Biochemist: The target is a Uma2 family endonuclease from Granulicella, possibly just one domain of it: MAASTLVPLQVYLEPDYRPDCDWIDGEVKERNSGEGQHSNIQVFFIGLFLQHKREWGIRVWPEQRVQVAANRFRVPDVTLTRAIDPFEAIITVAPLLCIEVMSSEQRMSEIEERAKDYLAMGVPMVWIVDPLRRTAFVSDANGHRQVPEELAVPGTEIRVTLQEVFAELDELEGGRGASSDQ

The starting design is a 65-residue minibinder: DDDDDDDDDDADDDDDDDDDDGTEAGALRRALRKYFRFLRRSGYPRSSSSTQYARKLFRIANAMQ

A model of the two together, with the target as the first chain:
Amino acid sequence: MAASTLVPLQVYLEPDYRPDCDWIDGEVKERNSGEGQHSNIQVFFIGLFLQHKREWGIRVWPEQRVQVAANRFRVPDVTLTRAIDPFEAIITVAPLLCIEVMSSEQRMSEIEERAKDYLAMGVPMVWIVDPLRRTAFVSDANGHRQVPEELAVPGTEIRVTLQEVFAELDELEGGRGASSDQ
Amino acid sequence: DDDDDDDDDDADDDDDDDDDDGTEAGALRRALRKYFRFLRRSGYPRSSSSTQYARKLFRIANAMQ
């Protein structure tokens, strides 16, 4: 568990406050930086959403602060807002989607606590991606469940297959060669 | 023998200040610069597919201004 520090809300809210961290009831908790797998998956989602920005009517926000409750701020790995949502330096209008990419040091229970906050503030869906196991989960009003082939936001065109999500990571680890050709 | 070593890191520091402008494009550039630094620290060459893809995304973010 990363160290925590008490920070007054006024200081946390300053535009130049760094690093971008969760703030929970006065405590800032350092986030563990992901390894290459985490960073690769995060960049994959940035690229996916930028390529479809107009088509899907979205904005993509890597590591942007979200006020999930009066005294709780979280920083999802990737956040999608609707293009019609107001611009906010700290997001208070419930995003369309929050994505958490697990690092090797995180437990699923920590990710589930974060997802609970997003759902409680009105985010309709949370995607959770585990690069180590090559698995993915969704959390929404119907609960938390593993998805076998595709991440999708119901009622929208937003979707991606797990094969696509992990393909670039497999290239980074491609010296492994084991999944290669015929 | 020509051993092409690194680009100058000083330019990246200046770009970080520009990326704190509170815009969507700024947030994207900041995240991508963190990824560039990770790739360099981890030994990925500039020609790697990951580096080339991140550069493409950086150009897209710049065009959003």
């Amino acid at each position: 568990m990363a160290a925590s520090t008490l920070v007054p809300l006024q200081v946390y809210l300053e535009p130049d406050y760094r690093p971008d961290c969760d703030w929970i009831d006065g405590e800032v908790k350092e986030r563990n930086s992901g390894e290459g797998q985490h960073s690769n998956i995060q960049v994959f989602f940035i690229g996916l959403f930028l390529q479809h920005k107009r088509e899907w009517g979205i904005r993509v926000w890597p590591e942007q602060r979200v006020q999930v409750a009066a005294n709780r701020f979280r920083v999802p790995d990737v956040t999608l807002t609707r293009a019609i949502d107001p611009f906010e330096a700290i997001i208070t209008v419930a995003p369309l989607l929050c994505i958490e990419v697990m690092s090797s040091e995180q437990r699923m229970s920590e990710i589930e606590e974060r997802a609970k906050d997003y759902l409680a503030m009105g985010v309709p869906m949370v995607w959770i991606v585990d690069p180590l196991r090559r698995t993915a989960f969704v959390s929404d009003a119907n609960g938390h469940r593993q998805v076998p082939e595709e991440l999708a936001v119901p009622g929208t065109e937003i979707r991606v297959t797990l094969q696509e999500v992990f393909a670039e990571l497999d290239e980074l680890e491609g010296g492994r060669g084991a999944s290669s050709d015929q | 023998d020509d051993d092409d070593d690194d680009d100058d890191d000083d330019a990246d520091d200046d770009d970080d200040d520009d990326d704190d402008d509170g815009t969507e494009a700024g947030a994207l550039r900041r995240a991508l610069r963190k990824y560039f630094r990770f790739l360099r620290r981890s030994g990925y060459p500039r020609s790697s597919s990951s580096t080339q893809y991140a550069r493409k995304l950086f150009r897209i973010a710049n065009a959003m201004q």

Where does it sit?

Structural biologist: It lies along the target helix bearing Asn40, Val43 and Leu50 and the strand from Arg59 to Pro62, reaching Arg18 and Leu172 at the edges. All structures and binding outcomes here are computed, with none measured. Each mutant is compared with the parent sequence, meaning the best design so far.

Biochemist: What does L32I do?

Structural biologist: Leu32, in the binder's second helix, only grazes target Val43. With isoleucine the modelled interaction gets weaker, and no reliable pose emerges. Branching next to the backbone may suit this helix less well. The parent sequence stays.

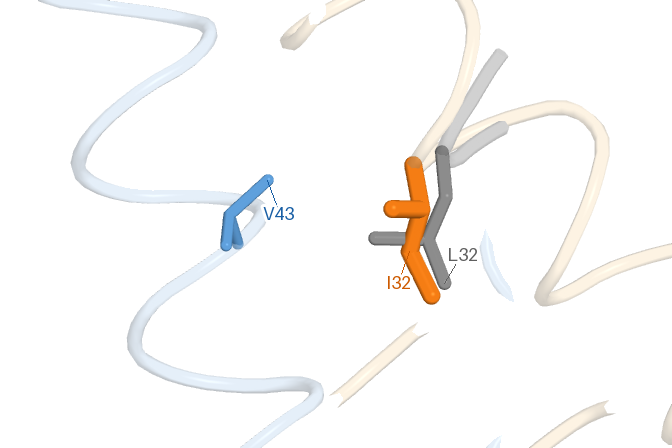
L32I beside target Val43, with the old side chain gray, the new one orange and target residues blue. Each close-up shows one of several predicted models, with close polar atoms joined by dashes; the text goes by what most predictions agree on, which may be fewer bonds.

Biochemist: And E24W, on the same helix?

Structural biologist: Glu24 forms a salt bridge with target Lys53, rests against Arg59 and Trp61, and hydrogen bonds to the Val60 backbone. The modelled interaction becomes much weaker, with no dependable pose, so Glu24 stays. Tryptophan has no carboxylate, which probably costs both polar links.

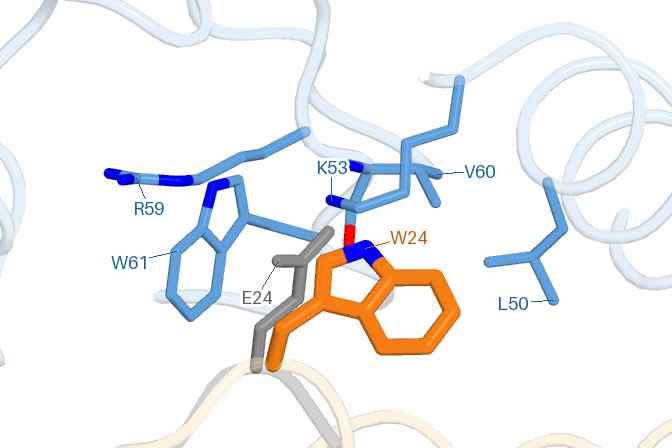
E24W laid onto the parent pose, with target Lys53, Arg59, Val60 and Trp61.

Biochemist: What about S50L, in the third helix?

Structural biologist: Binder Ser50 just brushes target Asn40, Glu168 and Leu172. Here the modelled interaction gets stronger, and this mutant becomes the parent sequence. The new leucine packs against Leu172, plausibly giving it a hydrophobic partner that serine could not. Binder Leu28 also picks up target Val60.

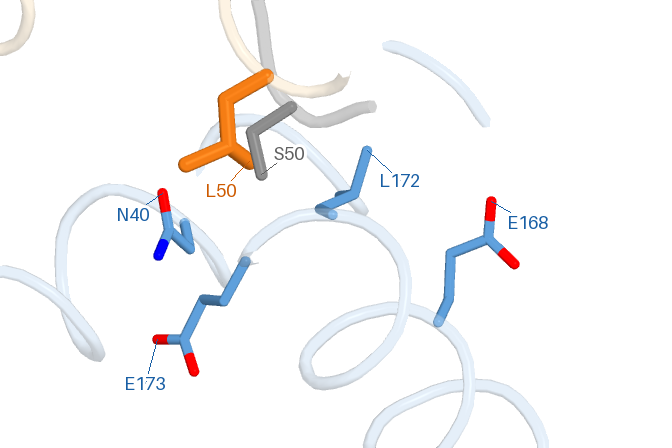
S50L with target Asn40, Glu168 and Leu172.

Biochemist: How does Y35F fare?

Structural biologist: Tyr35, in the second helix, lies against target Ser39 and Val43 and hydrogen bonds to Asn40. Removing its hydroxyl makes the modelled interaction far weaker and leaves the pose uncertain. The lost hydrogen bond is the likely cause, and tyrosine is kept.

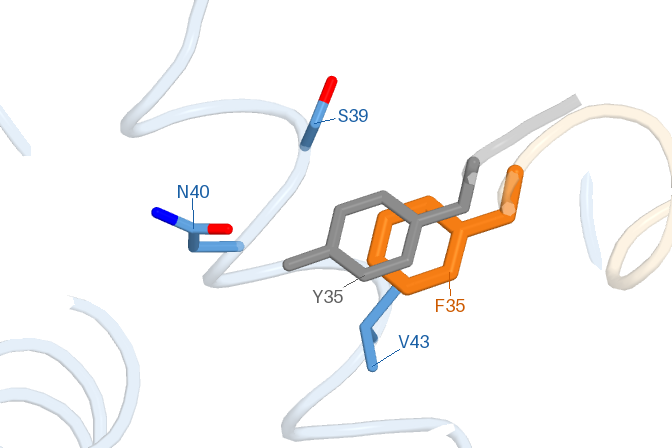
Y35F laid onto the parent pose, with target Ser39, Asn40 and Val43.

Biochemist: What happens with E24D?

Structural biologist: Glu24 still holds target Lys53 and the strand from Arg59 to Trp61. The modelled interaction weakens sharply, without a trustworthy pose, so the mutation is dropped. Aspartate keeps the charge but is one carbon shorter. Taken with the tryptophan result, this suggests the position needs both charge and reach.

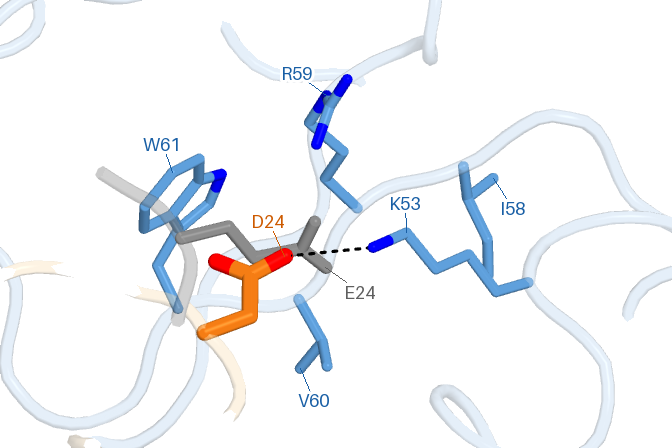
E24D with target Lys53, Arg59, Val60 and Trp61.

Biochemist: And I60W?

Structural biologist: Ile60, in the third helix, makes only glancing contact with target Leu50. This mutant has a much weaker modelled interaction and no convincing placement, so isoleucine remains. The bulky ring may crowd the interface or the binder's own helices, though so faint a contact explains little.

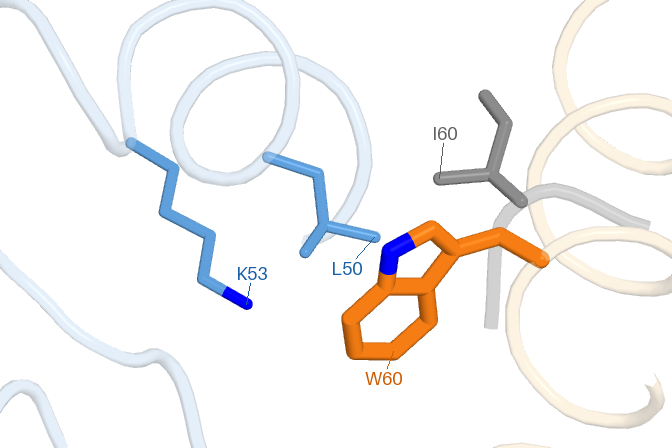
I60W with target Leu50 and Lys53.

Biochemist: How about K34R?

Structural biologist: Lys34, in the second helix, forms a salt bridge with target Glu63. With arginine the modelled interaction is far weaker and the pose unresolved, so lysine stays. Arginine could form the same bridge in principle, so the contacts don't explain this.

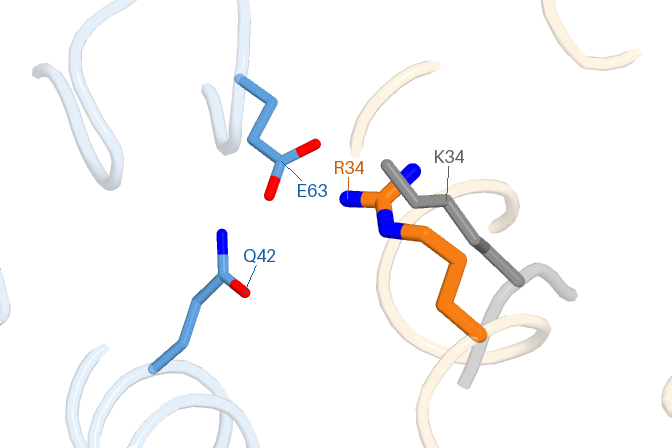
K34R with target Gln42 and Glu63.

Biochemist: What does L57M give?

Structural biologist: Leu57, in the third helix, rests on target Gly47. The modelled interaction gets much weaker, again with no reliable pose, and leucine is retained. Glycine leaves a shallow hollow on a helix, which leucine may fill better than flexible methionine.

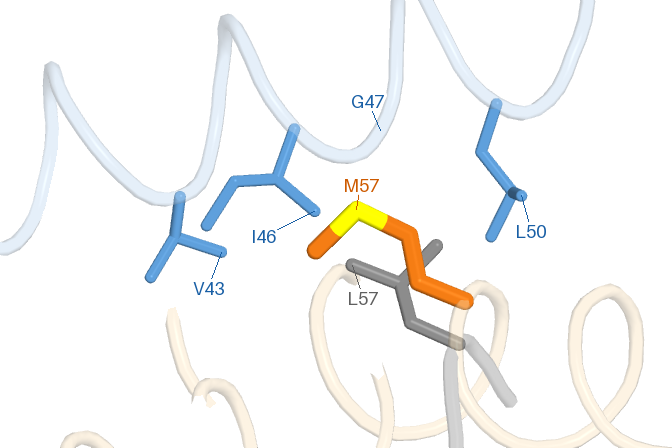
L57M with target Val43, Ile46, Gly47 and Leu50.

Biochemist: And L28I?

Structural biologist: Leu28, in the second helix, packs against target Leu50, Val60 and Pro62. The modelled interaction becomes far stronger, making this the new parent sequence. Isoleucine keeps all three partners and adds Ile46. Binder Leu32 now packs on target Val43 and binder Met64 on target Leu50, while binder Phe38 leaves Ser39. The different branching seems to seat the binder more snugly on this hydrophobic patch.

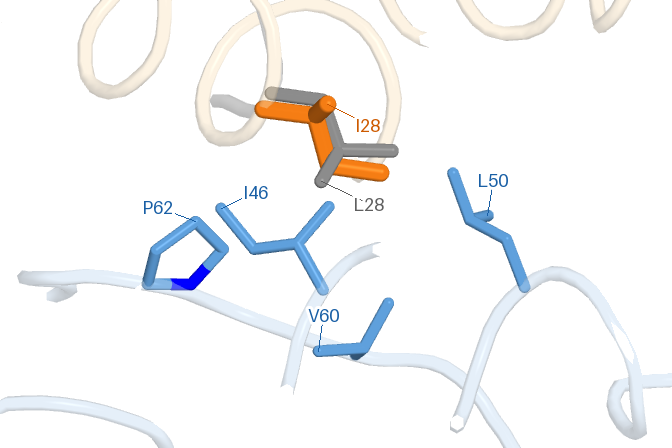
L28I with target Ile46, Leu50, Val60 and Pro62.

Biochemist: What does Y35F do in this background?

Structural biologist: Tyr35 here packs on target Ser39, Asn40 and Val43, with its hydrogen bond to Asn40. The modelled interaction weakens, though less than before, and tyrosine stays. Phenylalanine keeps the packing but loses the hydrogen bond, again pointing to the hydroxyl. Binder Arg30 also moves away from target Arg18.

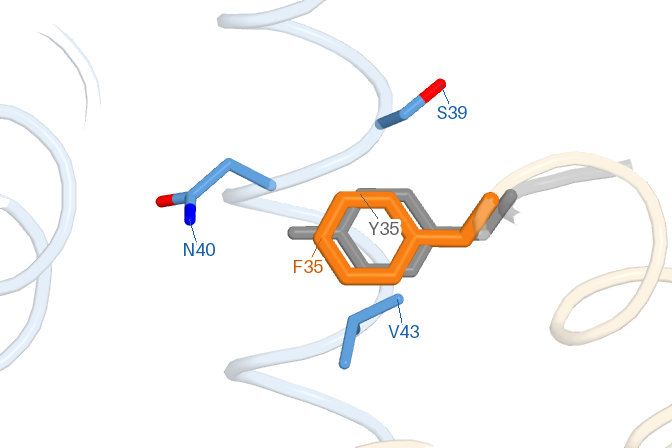
Y35F with target Ser39, Asn40 and Val43.

Biochemist: What about A31L?

Structural biologist: Ala31, in the second helix, touches target Pro62. The modelled interaction is essentially unchanged, so the parent sequence stands. Leucine reaches Gln42 and Ile46 as well. There appears to be room, but extra contact brings no clear gain.

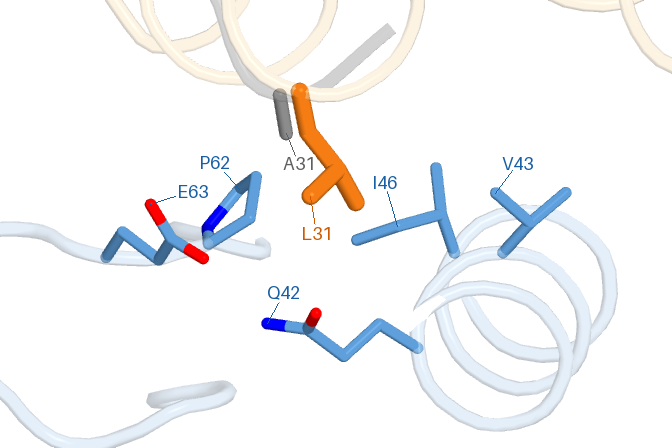
A31L with target Gln42, Ile46 and Pro62.

Biochemist: And its neighbor, with R30W?

Structural biologist: Arg30 forms a salt bridge with target Asp20, while lying near the like charge of target Arg18. The result is a weaker modelled interaction, so arginine is kept. Tryptophan packs against Glu63 instead. Losing the bridge probably costs more than is gained by relieving the repulsion.

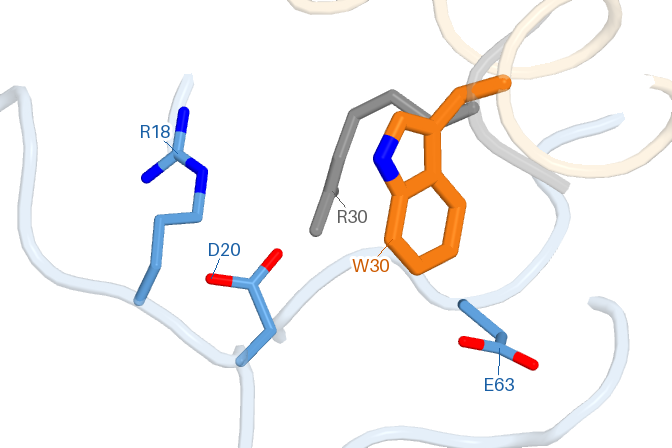
R30W with target Arg18, Asp20 and Glu63.

Biochemist: How does Y44I go?

Structural biologist: Tyr44, in a binder loop, packs on target Leu172 and hydrogen bonds to its backbone. The modelled interaction holds about level, and the mutation isn't carried forward. Isoleucine keeps the packing without the hydrogen bond. Binder Leu50 gains target Glu168, and binder Arg30 moves away from target Arg18. The bond may be dispensable, or these shifts may compensate.

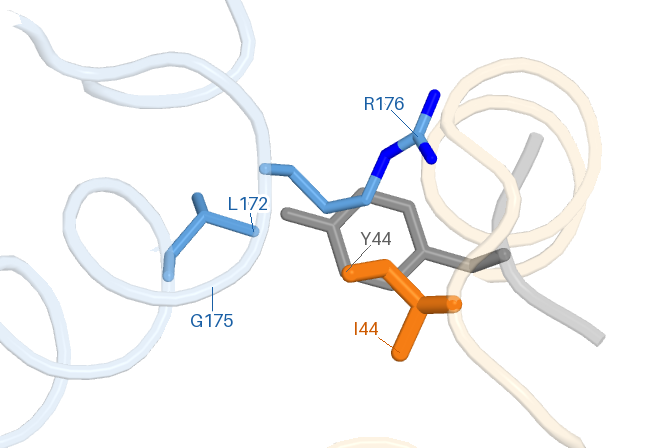
Y44I with target Leu172, Gly175 and Arg176.

Biochemist: What about L50S, restoring the serine?

Structural biologist: Binder Leu50 packs on target Leu172. Reverting it leaves the modelled interaction weaker, so leucine remains. Serine hydrogen bonds to target Glu168, which apparently doesn't repay the lost hydrophobic contact. That agrees with the earlier swap in the opposite direction.

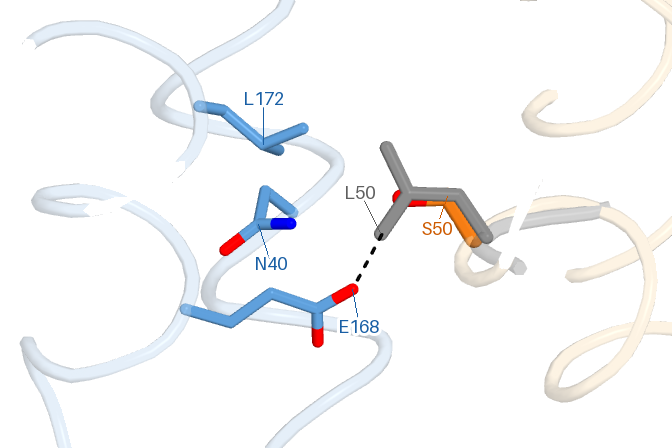
L50S with target Asn40, Glu168 and Leu172.

Biochemist: And D19A?

Structural biologist: Asp19, in the binder's acidic first helix, has no lasting target contact. There is little change in the modelled interaction, so the parent sequence stays. Alanine touches target Asp16, and binder Asp18 meets target Arg18. Binder Asp20 trades its salt bridge with Arg18 for hydrogen bonds to target Gln64 and the Pro15 backbone, while binder Arg30 leaves Arg18. These exchanges seem to cancel out.

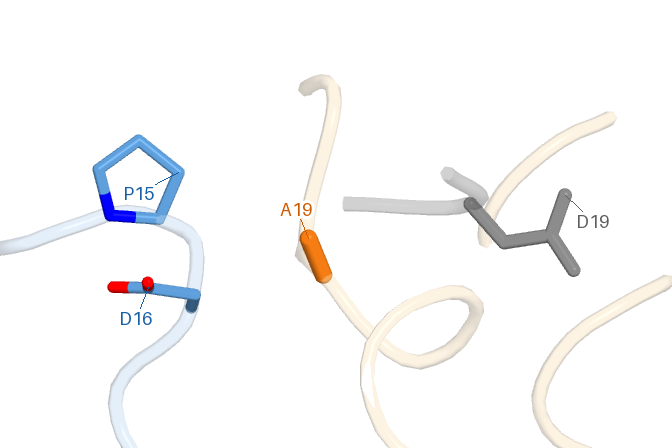
D19A with target Pro15 and Asp16, the old binder laid onto the new pose.

Biochemist: Which design is best overall?

Structural biologist: The one carrying S50L and L28I, with a confidently predicted interface and a far stronger modelled interaction than the start: DDDDDDDDDDADDDDDDDDDDGTEAGAIRRALRKYFRFLRRSGYPRSSSLTQYARKLFRIANAMQ

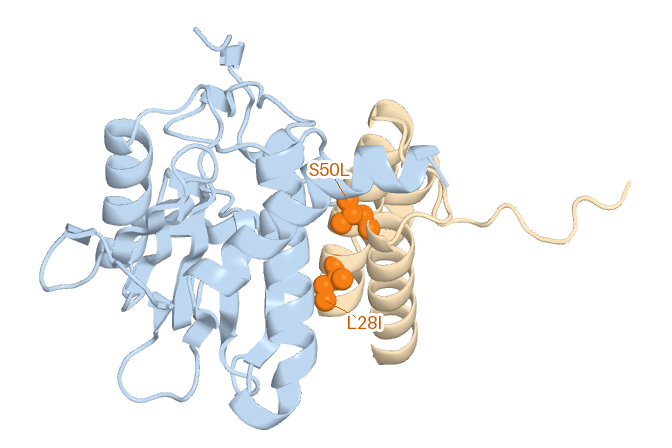
The final complex, with the target pale blue, the binder pale orange and the side chains that differ from the start as orange spheres.

Biochemist: So what does this target want from a binder?

Structural biologist: The predictions favor well-fitted hydrophobic side chains: isoleucine at binder position 28 against target Ile46, Leu50, Val60 and Pro62, and leucines at 32, 50 and 57 against target Val43, Leu172 and Gly47, respectively. Around these, they favor binder Glu24 reaching target Lys53 and the Val60 backbone, Tyr35 bonding to target Asn40, and Arg30 and Lys34 pairing with target Asp20 and Glu63. Binder positions 19, 31 and 44 tolerate the changes tried.

They disfavor tryptophan at 24, 30 or 60, serine at 50 and loss of the Tyr35 hydroxyl. Even the conservative E24D, L32I, K34R and L57M weaken the modelled interaction, although all four were tried only before Ile28 was in place.